The binder covers a largely hydrophobic patch of short helices and a loop, bordered by arginines and a strand, on a 3-hydroxymyristoyl/3-hydroxydecanoyl-(acyl carrier protein) dehydratase from Methylocaldum. Every structure and binding effect described here is computed, and none has been measured.

The target sequence is: MTTKSHLVSAEQPVFAGHFPGNPILPGVLLLAFARRTLTETYGYPCRIRRIVRQKFLAPVLPSQTVQVECVPTGSDRLPTEVACRFVNQDGVLVAKADFVVEFSS

The binder is a nanobody, and it starts as: QVQLQESGGGVVGPGGSLRLACAFSGRTDDDFVVAWFRQTPGEERDFVAAIFLSINSKSYGDFVEGRFTITRDNAKNTVNLQMNFLKPEDTADYYCAALILDREDDIYLYWGQGTQVTVSS

Predicted starting complex, target first:
């Protein structure tokens, strides 16, 4: 199991303008956090190649911390699929996602 | 730095079709999302459709009900919105937007200037 925490920075450029209640930003944020977590854990740049499934369960807001918990499928040294859970600073599960991934080794 | 330009808006009767195009230029990363939003006067912009270009993943707002299709044209650096079975409720300004995730994991939002779609009886 791989676990890294990420700050949803209020200084993110996307927050500087008017931001309607759009469903795309949470997806981009969680994609970024998963990519960084996997890169830091395995030591090679990671790309998300496909979102197999994704479910949003609670809002992701500026100044929150999101803990990313990724479990590889299989036992390979560099996984090709991961199951990820996203938990905020209050222990609330905010999202789940399964990704197909690719590492540059 | 991404530049967006919408085209293809116009006036149609109910049940008609329109095809919007969003041309984008400038530097792009693999985690580049192009989306369409729409806005009527006095309201917030509503999500219409999005495509994650690196993974060709698409999503649609609930009101679309299978009537619209978002596609990309790699050769022309455009994202198209095919709108079929248009209703008067679809009358709005339609905006293209891009979310760019850079190498520092910063997320930038860019808007186009909009194109008007009018569905009149």
């Amino acid at each position: 199991m791989t676990t890294k925490s990420h700050l949803v920075s209020a200084e993110q450029p996307v927050f500087a303008g008017h931001f309607p209640g759009n469903p795309i930003l949470p997806g981009v944020l969680l994609l970024a956090f998963a990519r960084r977590t996997l890169t830091e854990t395995y030591g090679y740049p990671c790309r998300i190649r496909r979102i197999v499934r994704q479910k949003f369960l609670a809002p992701v807001l500026p100044s929150q911390t999101v803990q990313v918990e990724c479990v590889p499928t299989g036992s390979d040294r560099l996984p090709t699929e991961v199951a990820c859970r996203f938990v905020n600073q209050d222990g609330v599960l905010v999202a789940k996602a399964d990704f197909v991934v690719e590492f540059s080794s | 730095q991404v530049q967006l330009q919408e085209s293809g808006g116009g006036v149609v009767g109910p049940g008609g079709s329109l095809r919007l195009a969003c041309a984008f230029s400038g530097r792009t990363d693999d985690d580049f999302v192009v989306a369409w939003f729409r806005q009527t006067p006095g309201e917030e912009r509503d999500f219409v459709a999005a495509i994650f270009l690196s993974i060709n993943s698409k999503s649609y707002g609930d009101f679309v009900e299978g009537r619209f299709t978002i596609t990309r044209d790699n050769a022309k650096n455009t994202v198209n919105l095919q709108m079929n079975f248009l209703k008067p409720e679809d009358t709005a300004d339609y905006y293209c937007a891009a979310l760019i995730l850079d190498r520092e994991d910063d997320i930038y939002l860019y808007w186009g200037q909009g194109t008007q779609v009018t569905v009149s009886s």

Residues are numbered sequentially along each chain, without an antibody numbering scheme. Each design adds mutations to the current lead, the best binder so far, and is compared with it.

What happens when the starting nanobody takes L99A, D106Q and Y108R, all in CDR3? Computed binding goes down. In the lead, Leu99 rests against the target's Ile24 and Leu25, while Asp106 and Tyr108 touch its Pro13. Shortening the leucine or replacing the ring could loosen that fit, but the mutant has no reliable pose to check.

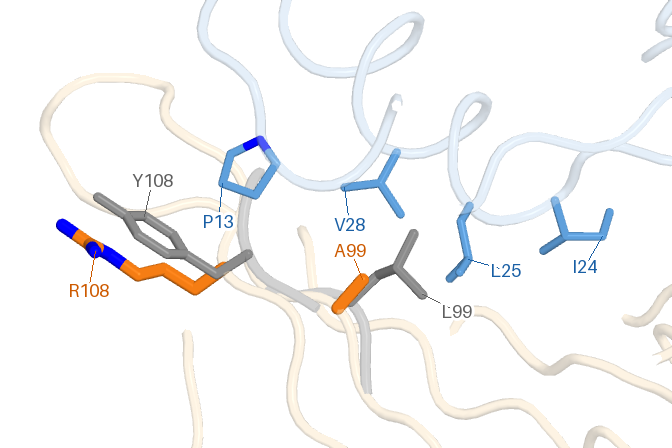
L99A and Y108R are shown near the target's Pro13, Ile24, Leu25 and Val28, with old side chains gray, new ones orange and target residues blue. These views use one predicted model apiece and draw its polar contacts as dashes; the description keeps to bonds found in a majority of the models.

How does I107G fare on its own? Predicted affinity is far lower. Ile107 of CDR3 nestles among the target's Val14, Leu25, Val28 and Leu29, and hydrogen bonds link it to the backbone at Gln12 and Val14. The mutant cannot be placed with confidence, but glycine presumably empties this hydrophobic pocket and makes the loop more flexible.

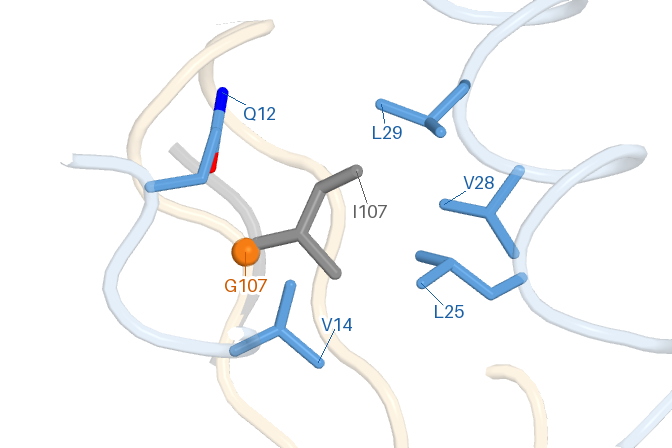
I107G is laid onto the earlier design's pose, beside the target's Gln12, Val14, Leu25, Val28 and Leu29.

What about D30W, F52V and L99G together? The calculation strongly disfavors them. Asp30 in CDR1 has no steady partner, whereas Phe52 in CDR2 covers the target's Val28, and Leu99 its Ile24 and Leu25. Shrinking two hydrophobic side chains is a plausible cause, though the pose is uncertain and the tryptophan may contribute.

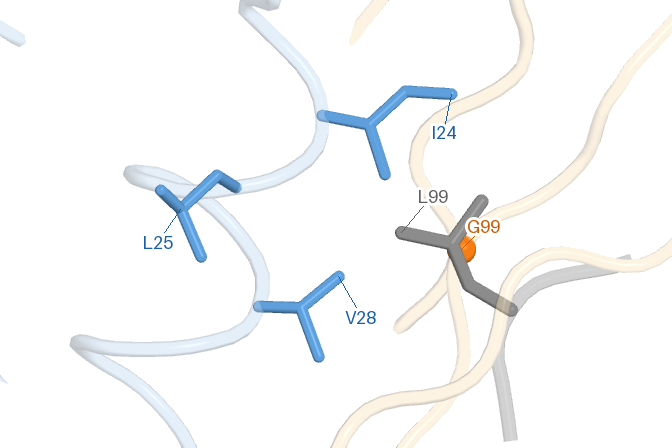
L99G is shown with the target's Ile24, Leu25 and Val28.

Where do V33L, I55K and D102Y, one in each CDR, take the design? Computed binding falls sharply. The lead's Val33 touches the target's Ile24, Ile55 lies on its Arg49 and Ile51, and Asp102 only grazes its Arg35. Lysine would bring positive charge next to an arginine, but with three mutations and no dependable pose, that is only a guess.

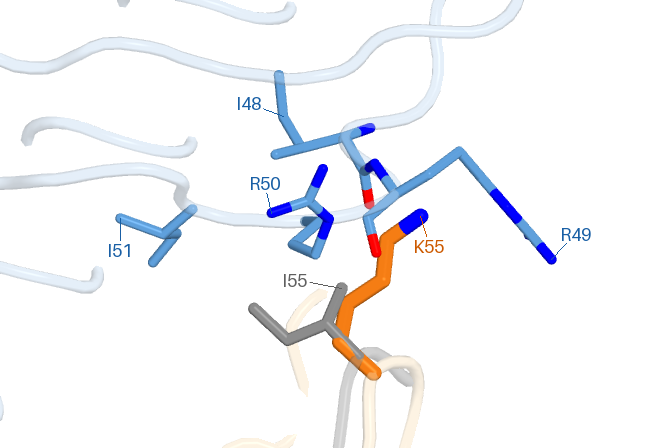
I55K is laid onto the earlier design's pose, beside the target's Ile48, Arg49, Arg50 and Ile51.

What do A50P, I107V and Y108I do? They are predicted to be strongly deleterious, and the binder's placement becomes uncertain. Proline replaces a CDR2 alanine that touches the target's Ile24, and may strain the backbone. Valine offers one carbon less to the pocket that Ile107 fills, and isoleucine removes the ring beside the target's Pro13. Any of these could matter.

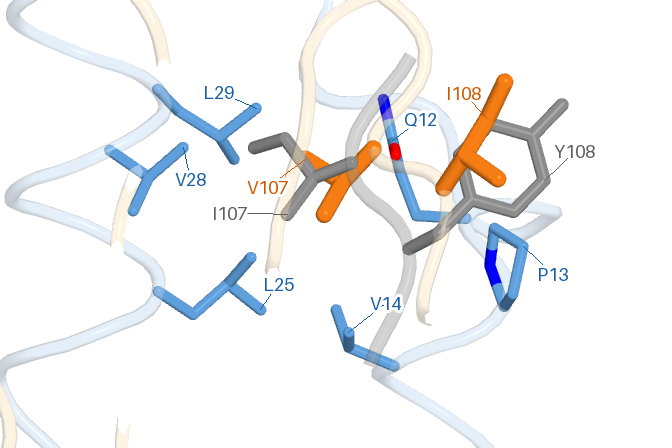
I107V and Y108I are shown with the target's Gln12, Pro13, Val14, Leu25, Val28 and Leu29.

How does the calculation treat F52Y, S59N and Y108D? It disfavors them. The first adds a hydroxyl to the ring on the target's Val28, the second alters a CDR2 serine that just brushes its Ile24, and the third puts a charge where a ring meets its Pro13. Polar groups may suit these nonpolar partners poorly, although no trustworthy pose confirms it.

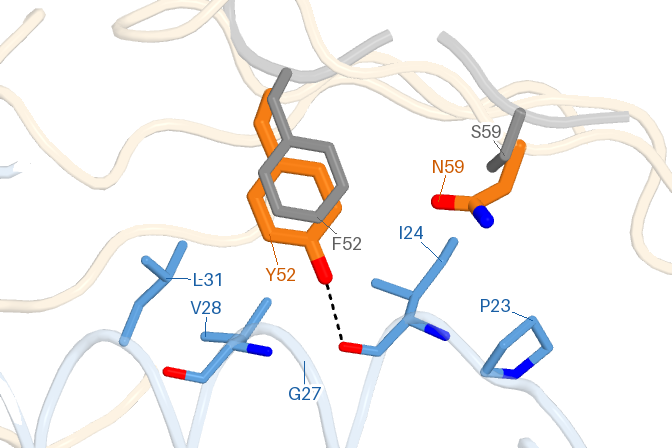
F52Y and S59N are shown with the target's Pro23, Ile24, Gly27, Val28 and Leu31.

What follows from D31V, L101V and I107Q? Predicted affinity is much lower. Valine cannot make the salt bridge from Asp31 in CDR1 to the target's Arg35, and it has less reach than Leu101 in CDR3, which touches the target's Ala32 and Arg35. Glutamine offers an amide to the hydrophobic pocket. The pose is again unreliable, and the effects cannot be separated.

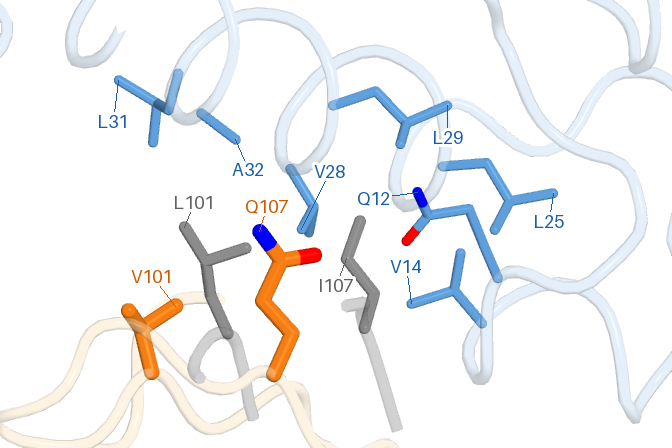
I107Q and L101V are shown with the target's Gln12, Val14, Leu25, Val28, Leu29, Leu31 and Ala32.

What is the effect of D30L, S54E and D106Q? Computed binding goes up, and this design becomes the current lead. Neither position 30 nor position 54, in CDR2, has a steady contact before or after, and Gln106 touches the target's Pro13 as the aspartate did. The framework's Phe47 newly reaches the target's Asn22, but the contacts do not really explain the gain.

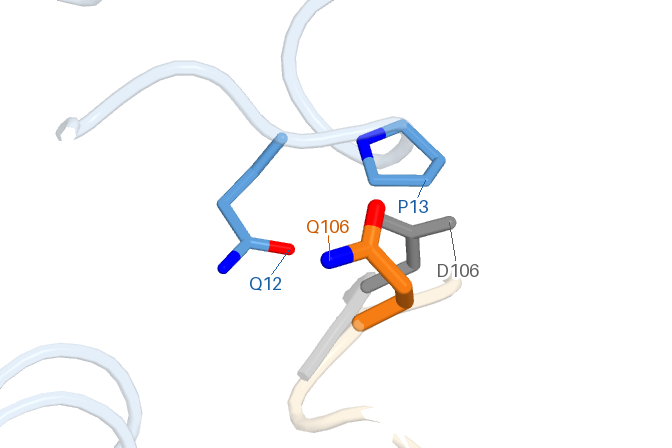
D106Q is shown with the target's Gln12 and Pro13.

With those three in place, what does D31Y do? It is predicted to be beneficial and joins the lead. Binder position 31 gives up its salt bridge to the target's Arg35, and the tyrosine instead lies against the target's Leu31 and Ile48, hydrogen bonding to the Ile48 backbone. The binder's Leu30 now also touches Arg35 and forms a backbone hydrogen bond with the target's Arg47. A ring with a polar tip seems to suit this junction of helix and strand better than an exposed charge does.

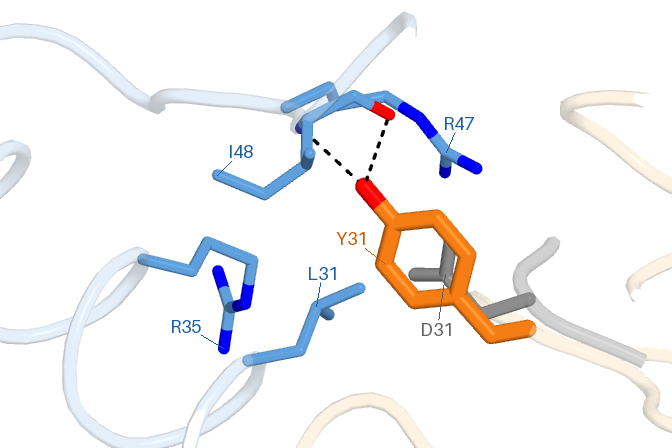
D31Y is shown with the target's Leu31, Arg35, Arg47 and Ile48.

How does Y108M compare? Predicted affinity drops steeply. Tyr108 sits against the target's Pro13, whereas methionine finds no lasting partner. The binder's Leu30 also loses both its partners, and the framework's Arg45 leaves the target's Pro20. Aromatic rings stack well on proline, and these distant losses suggest that this one helps seat the whole nanobody.

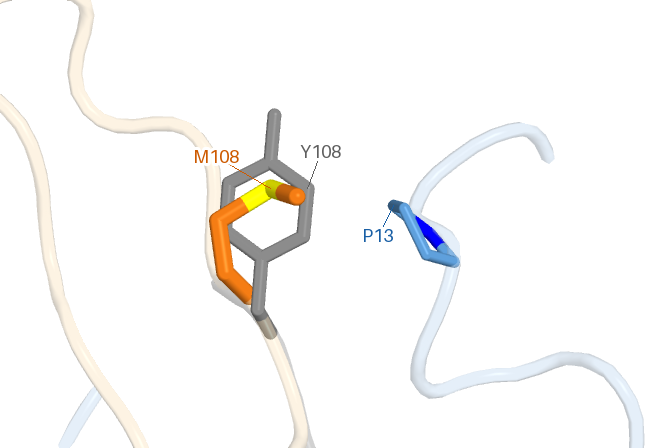
Y108M is shown with the target's Pro13.

What comes of F52G, S59W and L109F? The calculation disfavors the combination. Glycine gives up the hold of Phe52 on the target's Val28, while Trp59 reaches its Ile51, and Phe109 in CDR3 keeps the leucine's partners, Val14 and Phe19. The binder's Leu99 and Ile107 add contacts with the target's Val28 and Gln12, respectively. The additions may not make up for the missing ring at position 52.

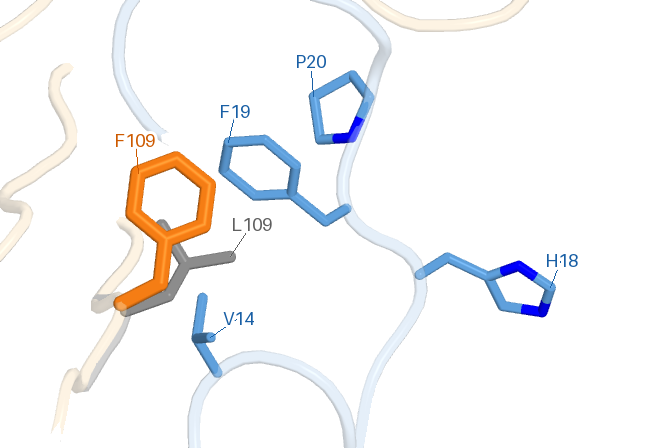
L109F is shown with the target's Val14, His18, Phe19 and Pro20.

And F52R, S57V and D105G? Computed binding goes down a long way, and no convincing pose emerges. Arginine puts a charge where Phe52 meets the target's Val28, and valine replaces a CDR2 serine that skims its Ile51. Glycine removes the carboxylate of Asp105 in CDR3, which forms salt bridges with the target's Arg35 and Arg36. Both charge changes look ill suited to this site, but neither is isolated here.

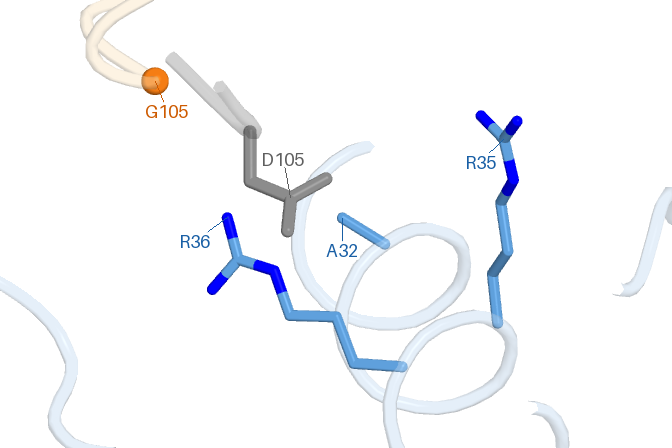
D105G is shown with the target's Ala32, Arg35 and Arg36.

What does L109Y do alone? Predicted affinity is lower. Tyrosine keeps the leucine's contacts with the target's Val14 and Phe19, adds Gly17, and hydrogen bonds to the His18 backbone. Elsewhere, however, the binder's Leu30 loses its hydrogen bond to the target's Arg47, and the binder's Arg45 comes off Pro20. The bulkier side chain may win local contacts at a cost to the overall fit.

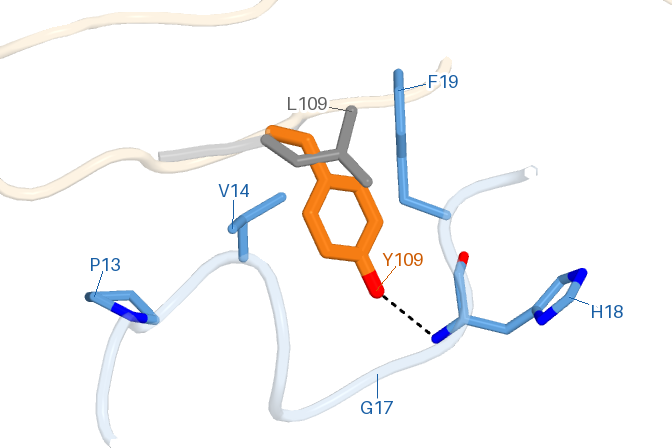
L109Y is shown with the target's Pro13, Val14, Gly17, His18 and Phe19.

How does D105M turn out? It is strongly disfavored by the calculation. Methionine preserves the backbone hydrogen bond with the target's Gln12 and lies against its Ala32 and Arg36, but the salt bridges to Arg35 and Arg36 are gone. Since this is the only mutation, it argues that the negative charge is worth more here than hydrophobic contact.

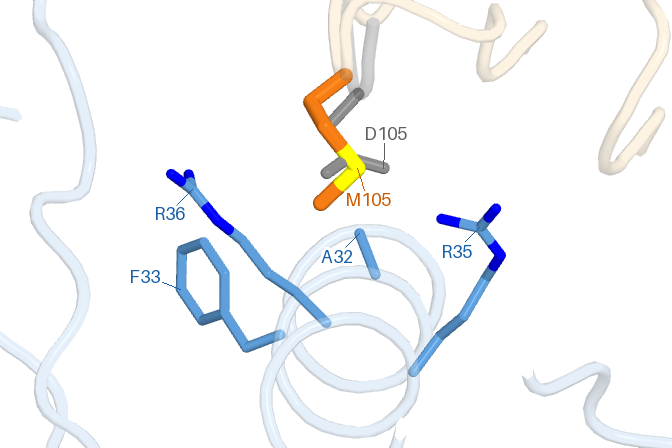
D105M is shown with the target's Ala32, Phe33, Arg35 and Arg36.

What happens with Y31P, F52G and D105A? They are predicted to be highly deleterious. Pro31 and Gly52 make no steady contacts, and Ala105 keeps only the backbone hydrogen bond with the target's Gln12. The binder's Leu30 and Arg45 also disengage. Its Phe32 now meets the target's Val28 and Leu31, and its Glu54 pairs with Arg35, but these apparently cannot replace two rings and the salt bridges of Asp105.

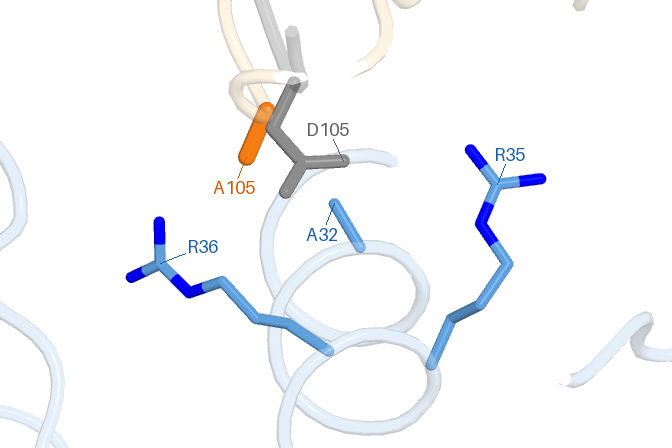
D105A is shown with the target's Ala32, Arg35 and Arg36.

What about A50Y in CDR2? The calculation favors it, and it is carried into the current lead. Alanine touches only the target's Ile24, whereas tyrosine spans Pro23 and Ile24. The binder's Phe52 also gains the target's Leu31, although the framework's Phe37 loses Pro20. The ring probably covers hydrophobic surface that a methyl group leaves open.

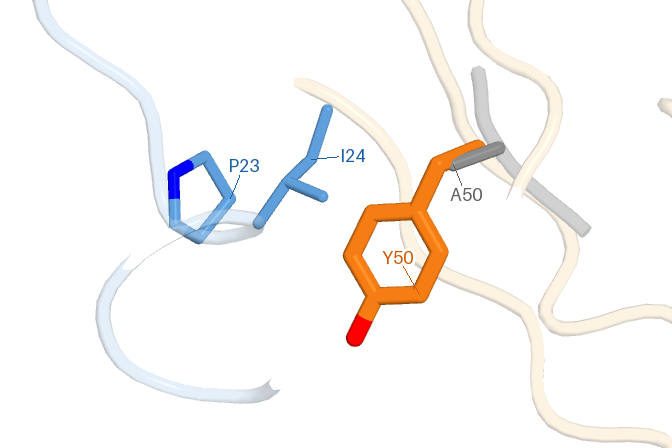
A50Y is shown with the target's Pro23 and Ile24.

How does Y50W fare at the same position? Computed binding goes down markedly. Tryptophan stays on the target's Ile24, but trades its Pro23 for its Gln54. Taken with the alanine, this suggests that shape matters as well as size: the single ring fits over Pro23 and Ile24, and the wider double ring does not.

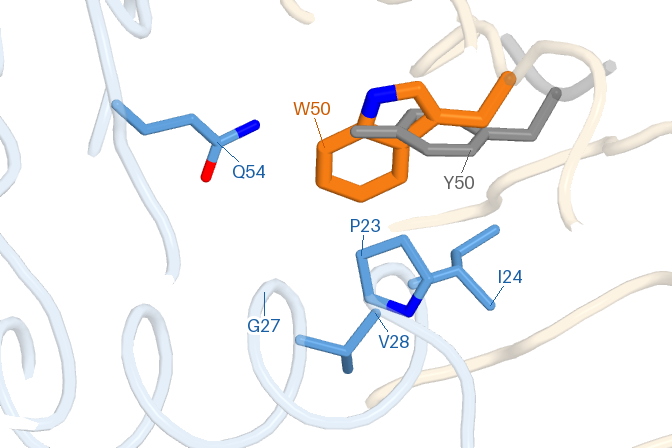
Y50W is shown with the target's Pro23, Ile24, Gly27, Val28 and Gln54.

What if L30D and Y31D restore the starting aspartates, alongside L99F? Predicted affinity is far lower, and the nanobody shifts on the target. Asp30 has no steady partner, while Asp31 leaves the target's Leu31 and Ile48 for Ala32 and salt bridges with Arg35 and Arg36. Phe99 meets the target's Val14, His18, Pro26 and Leu29 in place of the leucine's Phe19, Ile24 and Leu25. The binder's Val33 and Phe37 come off Ile24, and a few new contacts form elsewhere. Crowding by phenylalanine and loss of the CDR1 contacts could both contribute.

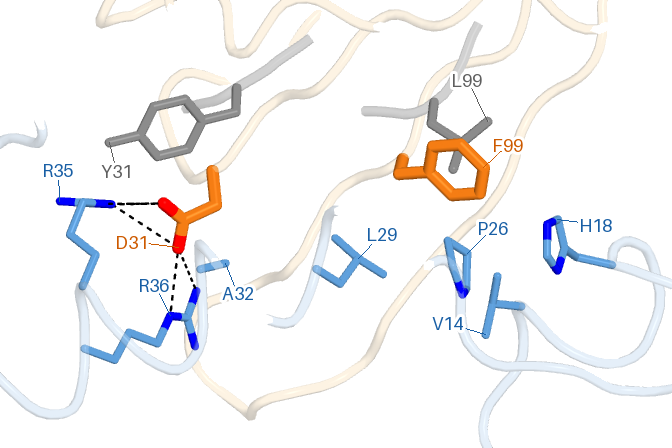
L99F and Y31D are shown with the target's Val14, His18, Pro26, Leu29, Ala32, Arg35 and Arg36.

The best design overall carries D30L, D31Y, A50Y, S54E and D106Q. Its interface is modelled with confidence, and its predicted affinity is far higher than that of the start.

Its sequence is: QVQLQESGGGVVGPGGSLRLACAFSGRTDLYFVVAWFRQTPGEERDFVAYIFLEINSKSYGDFVEGRFTITRDNAKNTVNLQMNFLKPEDTADYYCAALILDREDQIYLYWGQGTQVTVSS

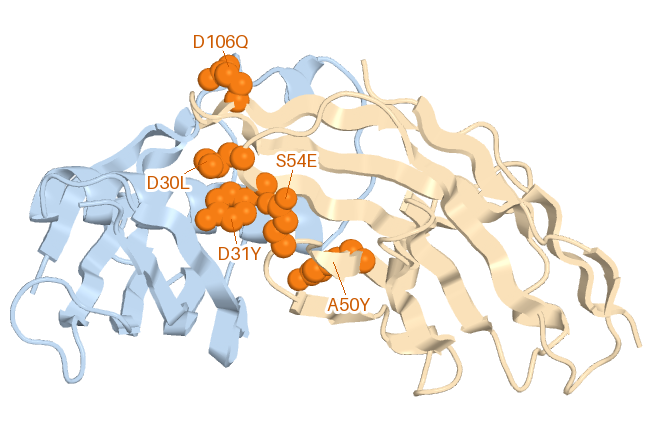
The whole final complex is shown with the target pale blue, the binder pale orange and the side chains that differ from the start as orange spheres.

For this target, the predictions favor a close hydrophobic fit with one well-placed negative charge. Binder position 107 wants a side chain like isoleucine to fill the pocket among the target's Val14, Leu25, Val28 and Leu29, and position 105 wants aspartate facing the target's Arg35 and Arg36. Tyrosine is favored at three binder positions: 31, against the target's Leu31 and Ile48; 50, over its Pro23 and Ile24; and 108, on its Pro13. The binder's Phe52 and Leu99 also look worth keeping, although they are only ever changed alongside other mutations.

The predictions disfavor emptying the pocket at 107, removing the charge at 105, swapping the ring at 108 for methionine, and enlarging to tryptophan at 50 or tyrosine at 109. An extra contact is not reason enough for a mutation, since computed binding can fall when the rest of the interface gives way to make it.